The surface covered by this minibinder, on an NADPH-dependent FMN reductase-like domain-containing protein, consisted of a helix rich in basic side chains, the exposed edge of a neighboring β-strand and a small hydrophobic patch. All structures and effects on binding described here were a computational model's educated guesses, not measurements.

Target: MNTKMIKILGISASPRKAATDYVVRKALKYAGELGAVEARYFSVHRKELKFCIHCDHCIRKGGCIYNDGMLELYPLLLWADAIIIGTPVYQGTVSGQAKVLMDRCRALVARDVHALSGKVGAAVAIGGDRSGGQEIAIRTIIDFFLINEMIPVGGGSFGANLGASIWSKDKKAEGAAADSVGLESLYKTVKRLVEACRIYRGH

Starting binder: GKQVVFEDDGLVVFVVITEKEAEKTEKEGLKDFKVIDDDEMGDYDNGTFLSLEAAKILLKENKPPSPAVREFLEKVVKVAEK

Modelled complex:
């Protein structure tokens, strides 16, 4: 029963505290209902996230030159057994903030090429339409998991597939909360993430 | 499930109680706690979410981040086990 506590990091990559924030927090609540879970939350909202400028400082010195919002995120990424990345769908894919935080993870692998290896990953995308780019955004995040030697999970058929696809109808948190099909996809995705942690992170 | 929240000095902790665990809790056990719904999670800028079992593990391993959080977790666990 109480074999091992699962450490989960939920990331909201939305510049607003709205639908994505709600959905990622909901995912962490679901995780807490599914196992012995400690979950931490990180949001890009009102945090400075500078673009990687390819200066190679991280390769030479073992860390990024910037002292910005990533400084808070790096230890959380290392702490986690599993990482959930949630993004709004902007222009058919992830937010710019999501891409920046993924790019800036270069500083972790510069210190240790296996820094994120073996961690479980799940992707969540929230859009203004039922089918408006959520799976493209999910695939982008899955690519990030794969490049970093992580173990991606989707939610499976039927209803979740590659990850959680949420329809907010441009009504912020209220819209996302009303998307029962989307929230079912979220629950199924989180359930797979917790199960994968039991298999790969501490059986 | 229900969520019980505690905030002190910038630390926000949610304890997630499943429906099964809530059924075992005395009716009045949670009345002295701030119980929130899903819409209220956004009232907080940050947060750590703990299952009840994770709270017990943190207490056993002496890992709560502050005395105030330790006291909160002890109270929640005590109520949820009755």
């Amino acid at each position: 029963m109480n074999t091992k506590m699962i450490k989960i990091l939920g990331i909201s990559a939305s510049p607003r505290k709205a639908a994505t924030d709600y959905v990622v927090r909901k995912a962490l609540k679901y995780a807490g209902e599914l196992g012995a879970v400690e979950a931490r939350y990180f949001s890009v909202h009102r945090k400075e996230l500078k673009f990687c400028i390819h200066c190679d400082h991280c390769i030479r010195k073992g860390g990024c030159i910037y002292n910005d919002g990533m400084l808070e995120l790096y230890p959380l990424l290392l702490w986690a057994d599993a990482i959930i990345i949630g993004t709004p769908v902007y222009q058919g894919t992830v937010s710019g903030q999501a891409k920046v935080l993924m790019d800036r993870c270069r500083a972790l692998v510069a210190r240790d090429v296996h820094a994120l290896s073996g961690k479980v990953g799940a992707a969540v995308a929230i859009g203004g339409d039922r089918s408006g780019g959520q799976e493209i955004a999910i695939r982008t995040i899955i690519d990030f998991f794969l490049i970093n030697e992580m173990i991606p999970v989707g939610g499976g058929s039927f209803g979740a597939n590659l990850g959680a696809s949420i329809w907010s109808k441009d009504k912020k948190a209220e819209g996302a909360a009303a998307d029962s099909v989307g929230l079912e996809s979220l629950y199924k995705t989180v359930k797979r993430l917790v199960e994968a942690c039991r298999i790969y992170r501490g059986h | 499930g229900k969520q019980v929240v505690f905030e002190d000095d910038g630390l926000v902790v949610f304890v997630v109680i499943t429906e099964k665990e809530a059924e075992k809790t005395e009716k009045e056990g949670l009345k002295d706690f701030k119980v929130i719904d899903d819409d209220e999670m956004g009232d907080y800028d940050n947060g750590t979410f703990l299952s009840l079992e994770a709270a017990k593990i943190l207490l056993k391993e002496n890992k709560p981040p502050s005395p105030a959080v330790r006291e909160f977790l002890e109270k929640v666990v005590k109520v949820a086990e009755k």

At the outset, binder F49 and S51 paired with the target strand through backbone hydrogen bonds. Binder D38 formed salt bridges with target K26 and K29, and binder D45 with target K17, while A54, I57 and L58 of the binder's third helix covered target M5.

The first step, D38Q with D45A, was strongly disfavored by the calculation. It neutralized both salt-bridging aspartates, in the binder's second helix and the following loop, and the binder could no longer be placed reliably. Lost charge complementarity was the likely cause.

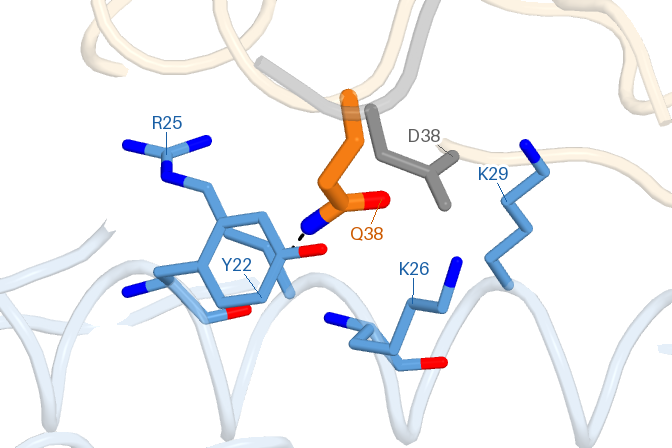
D38Q near target Y22, R25, K26 and K29, with the old side chain gray, the new one orange and target residues blue. In every panel, a dashed line is a polar contact in that particular model; the description keeps to bonds found in a majority of the models.

Q3E with M41Q was predicted to be very damaging. The glutamate on the binder's first strand gained salt bridges to target R25 and K29. However, binder M41 had lain against target R25 and K26, and the glutamine instead bonded to the backbone of target K17. The added charge pairs apparently could not replace the lost packing.

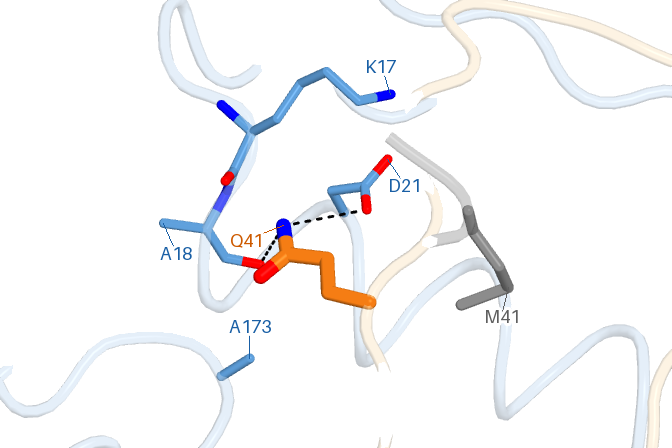
M41Q near target K17, A18, D21 and A173, with the old binder laid onto the new pose.

The calculation favored D9K, D39L and N46G, and all three entered the parent sequence. In the second helix, binder D39 had only grazed target Y22, whereas leucine nestled against Y22, A173 and E174, a plausible gain in nonpolar burial. Binder G46, in a loop, added a backbone hydrogen bond to target R25. Position 9 made no lasting contact.

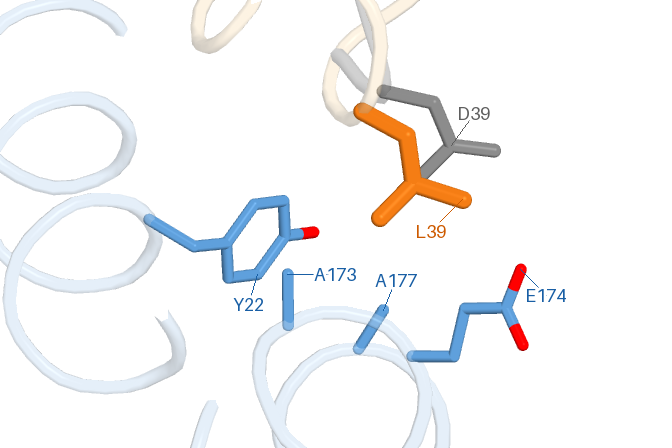
D39L beside target Y22, A173, E174 and A177.

Y44M, G46S and E61R together were heavily disfavored. The binder loop lost its backbone hydrogen bonds from positions 44 and 46 to target R25, perhaps because it needed glycine's flexibility to surround the arginine. Binder residue 61 only brushed target T3, before and after.

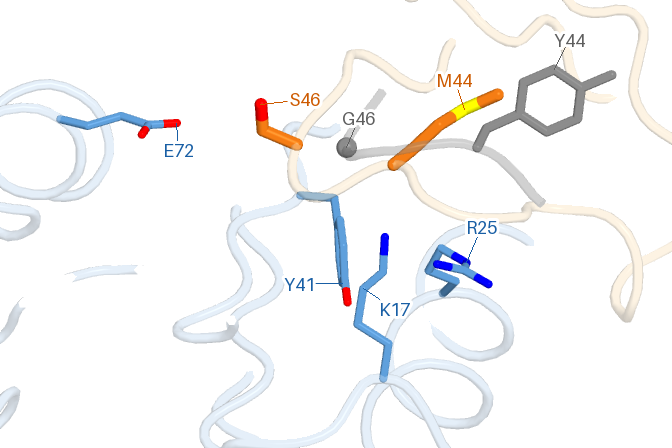
Y44M and G46S with target K17, R25, Y41 and E72.

The step combining Y44R, L58G and K60R was predicted to do severe damage. Binder R44 kept the backbone bonds to target K17 and R25, and binder position 60 was peripheral. Glycine at 58 gave up the contact with target M5 and may also have weakened the third helix.

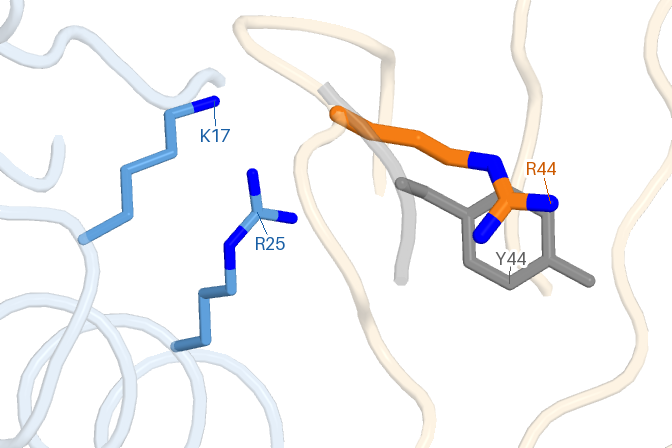
Y44R beside target K17 and R25.

T25I with G42T was predicted to be advantageous, and both were carried forward. Binder T42, in the second helix, retained glycine's backbone bond to target K17 and added a side chain against target Y22, probably filling unused space. Binder residue 25, in the first helix, had no persistent target contact in either form.

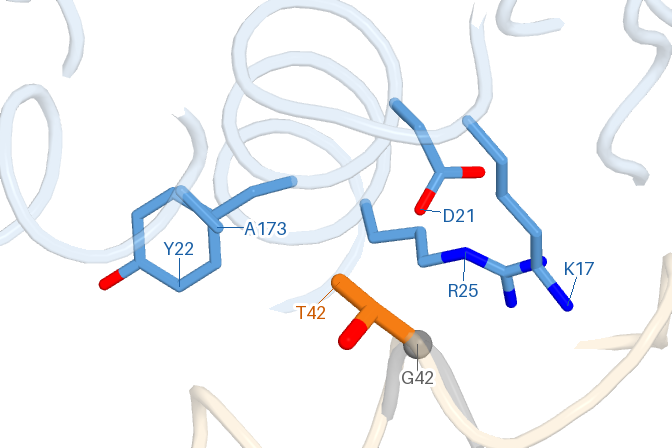
G42T among target K17, D21, Y22, R25 and A173.

D38A, L39D and A54N were strongly disfavored, and the binder shifted. Its A38 lost both salt bridges, while D39 picked up the one to target K26 but left target A173, E174 and A177. Binder N54 added hydrogen bonds to the backbone of target G35 and V37, which seemingly did not compensate.

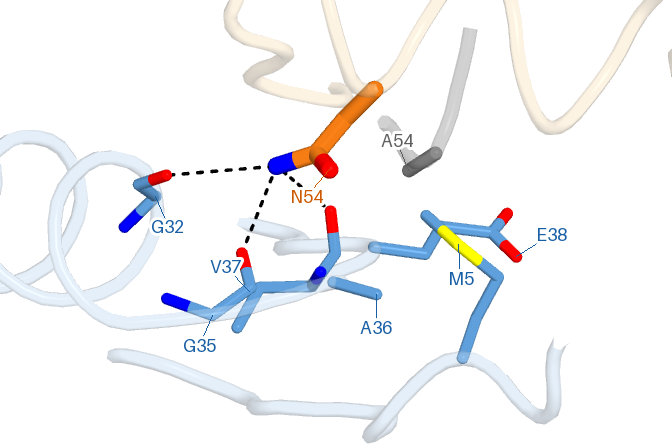
A54N with target M5, G32, G35, A36, V37 and E38.

For D38Y, T48S and L50F, the prediction was severe damage. No dependable binding arrangement emerged. In the parent sequence, strand residues T48 and L50 had rested on target R40 and E38, respectively, so disturbing them may have compounded the loss of the acid at 38.

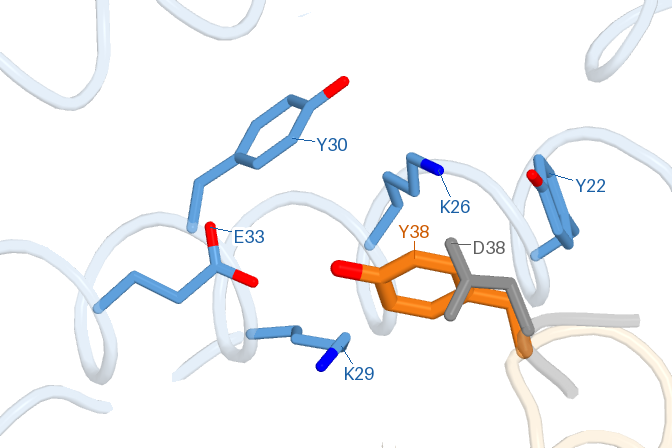
D38Y near target Y22, K26, K29, Y30 and E33.

The calculation sharply disfavored G1Q, K2W and V16T. The first two binder positions kept their contacts with target K29. On the second strand, however, V16 had fitted against target K29, G32 and E33, and threonine hardly engaged that helix, suggesting that a hydroxyl was a poor substitute for a methyl there.

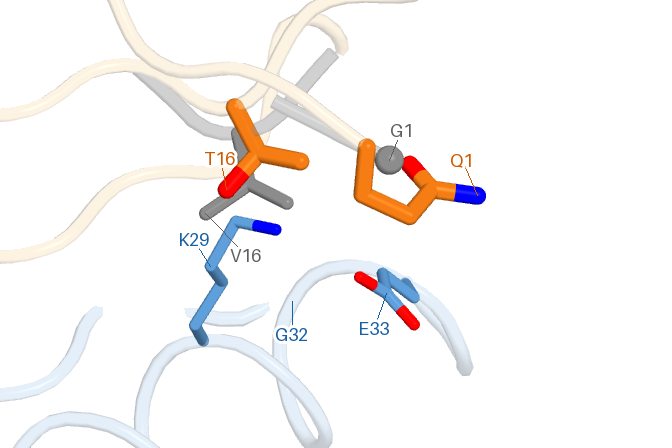
V16T and G1Q with target K29, G32 and E33.

D38L with L58V was predicted to be highly damaging, leaving the binder's placement uncertain. Binder L58 had by then only skimmed target M5 and E38, so the lost salt bridges at binder position 38 seemed the likelier explanation, although valine is also a poorer helix former than leucine.

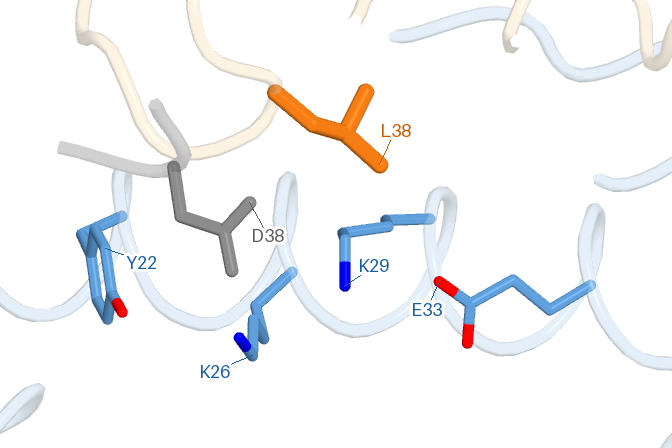
D38L near target Y22, K26, K29 and E33.

F14Y, M41Q and E53V came out strongly disfavored. Binder position 14 had little contact to lose, and V53 still met target A36. Binder Q41 lost methionine's packing and backbone bond to target R25, and the binder's N-terminal residues let go of target K29. This again pointed to M41, without isolating it.

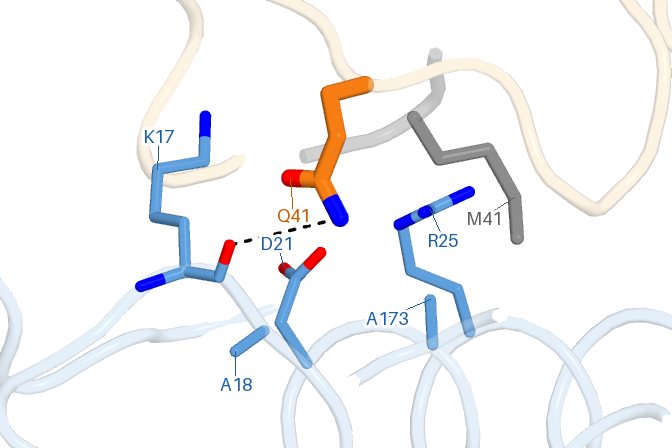
M41Q near target K17, A18, D21, R25 and A173, with the old binder laid onto the new pose.

Introducing G46M and A54M was predicted to be very damaging. Binder M54 extended alanine's contacts to target A36 and E38, but binder positions 41 and 46 both lost their backbone bonds to target R25. As with serine, a side chain at 46 appeared to disturb the loop.

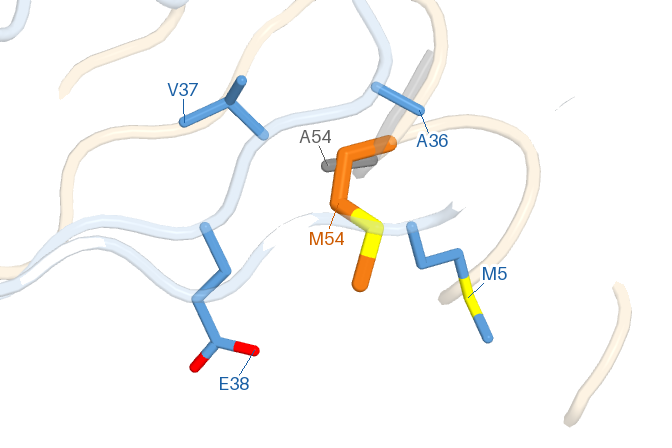
A54M against target M5, A36, V37 and E38.

D38E with L39I was heavily disfavored by the calculation. Binder E38 kept both salt bridges but left target Y22, binder I39 fell short of target A177, and binder M41 lost its bond to target R25. Side-chain shape in this helix therefore seemed to matter as well as charge.

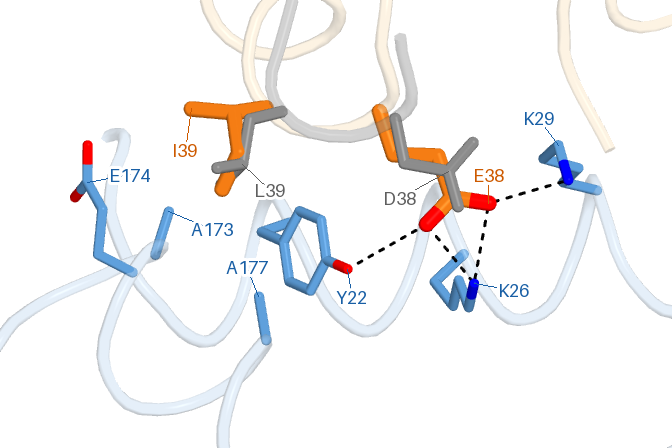
D38E and L39I with target Y22, K26, K29, A173, E174 and A177.

I17V, L30F and F49Y were predicted to be advantageous and joined the parent sequence. On the pairing strand, binder Y49 preserved phenylalanine's packing against target R25 and L28 and its backbone bond to target A39, while adding a hydrogen bond to R25. The new hydroxyl offered a natural explanation, though the other two mutations, which made no stable target contact, may have acted through the fold.

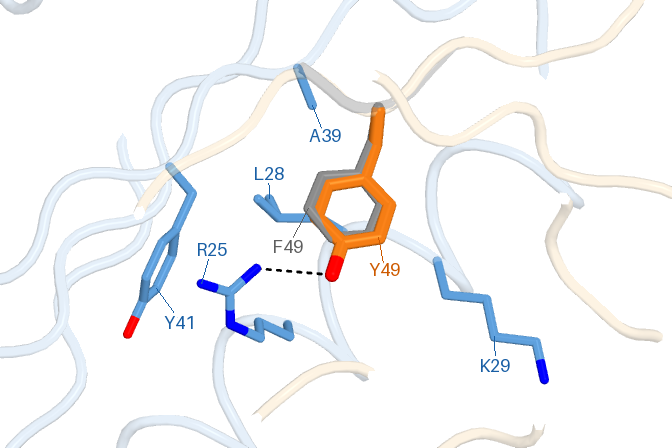
F49Y among target R25, L28, K29, A39 and Y41.

The calculation strongly disfavored D38P, G47V and L50Y. Proline could form neither salt bridge, and binder V47 lost the backbone bond that the loop glycine had made with target Y41. Either loss could have been responsible, whereas binder Y50 still lay against target E38.

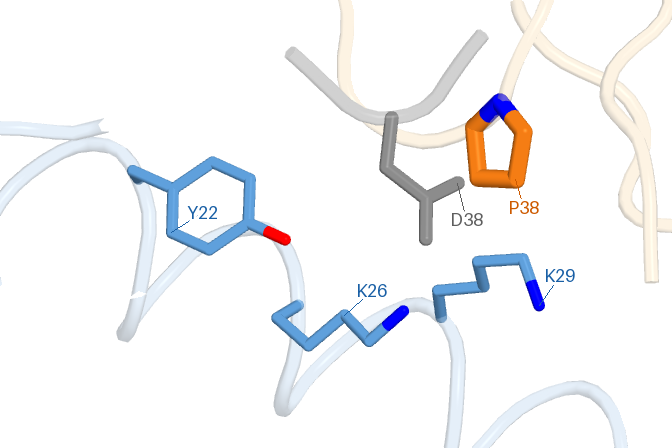
D38P beside target Y22, K26 and K29.

K2A with A54E was predicted to be severely damaging. Binder position 2 remained marginal, but E54 abandoned alanine's place against target M5 and V37 for target A36. The binder shifted and its L39 came off target Y22, presumably because the hydrophobic patch could not accommodate a carboxylate.

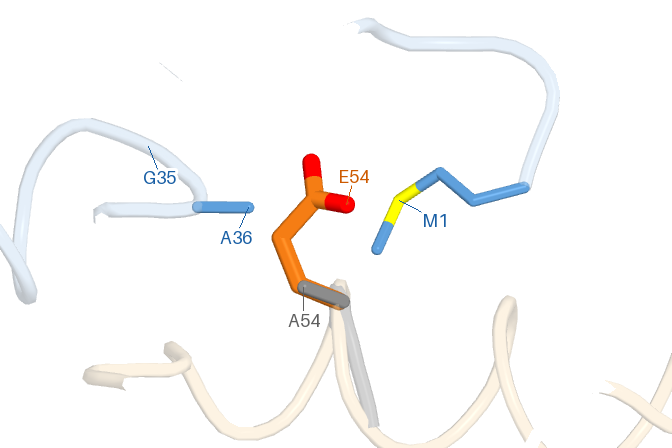
A54E near target M1, G35 and A36, with the old binder laid onto the new pose.

T42I and E53Q were predicted to be tolerated, with no clear gain, so the parent sequence stood. Like threonine, binder I42 touched target D21 and Y22 and bonded to target K17 through its backbone, implying that the hydroxyl was dispensable. Binder Q53 stayed against target A36.

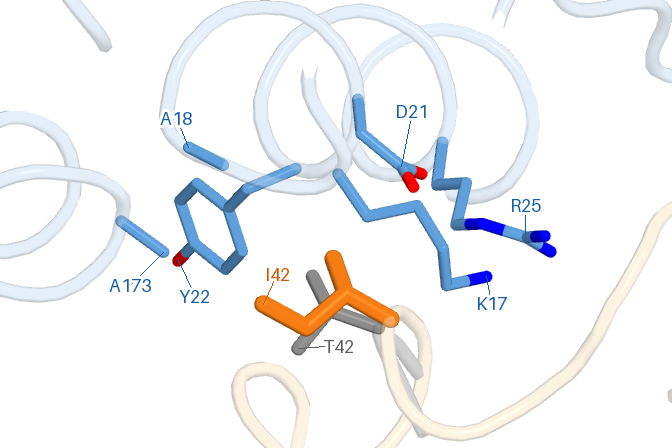
T42I among target K17, A18, D21, Y22, R25 and A173.

L39M with E53D was essentially neutral in the calculation and was not retained. Binder M39 held target Y22, A173 and E174, though not A177, and binder D53 kept the contact with target A36.

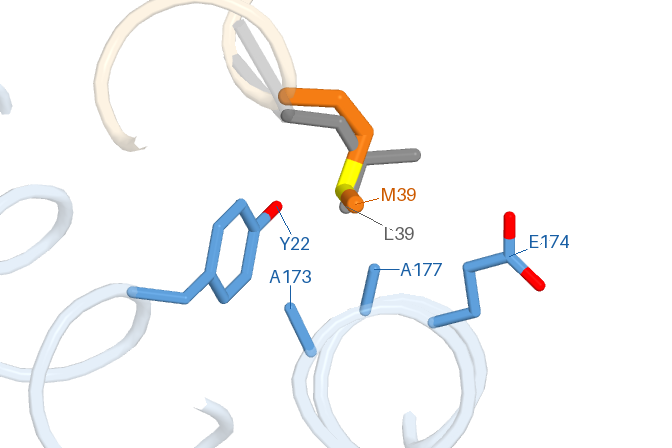
L39M beside target Y22, A173, E174 and A177.

The best design thus carried D9K, I17V, T25I, L30F, D39L, G42T, N46G and F49Y, and the calculation favored it greatly over the start.

Final binder: GKQVVFEDKGLVVFVVVTEKEAEKIEKEGFKDFKVIDDLEMTDYDGGTYLSLEAAKILLKENKPPSPAVREFLEKVVKVAEK

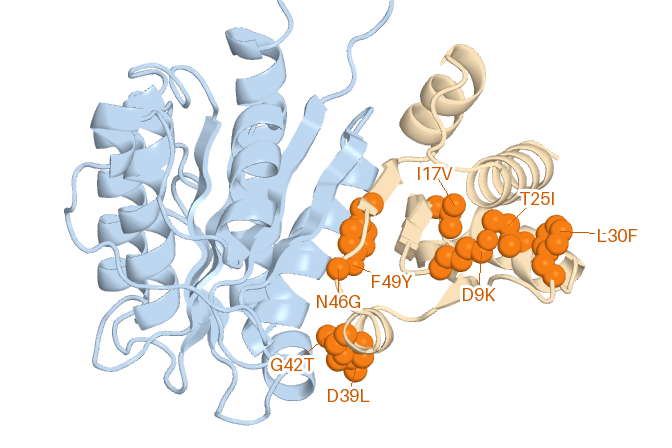
The final complex, with the target pale blue, the binder pale orange and side chains differing from the start as orange spheres.

Because mutations always came in groups, the preferences of single positions remained inferences. Against the target's basic face, the predictions favored binder aspartates at 38 and probably 45, methionine at 41 and valine at 16. Over target Y22, they favored leucine or methionine at binder position 39 and threonine or isoleucine at 42. Target R25 was best surrounded by the binder's backbone and Y49, with glycines at 46 and 47 leading into the strand pairing made by binder Y49 and S51. The patch around target M5 suited a small nonpolar residue at binder position 54, backed by I57 and L58, while position 53 accepted other polar residues. The predictions argued against replacing binder D38, even with glutamate, adding side chains at 46 or 47, or putting polar groups at 16, 41 or 54.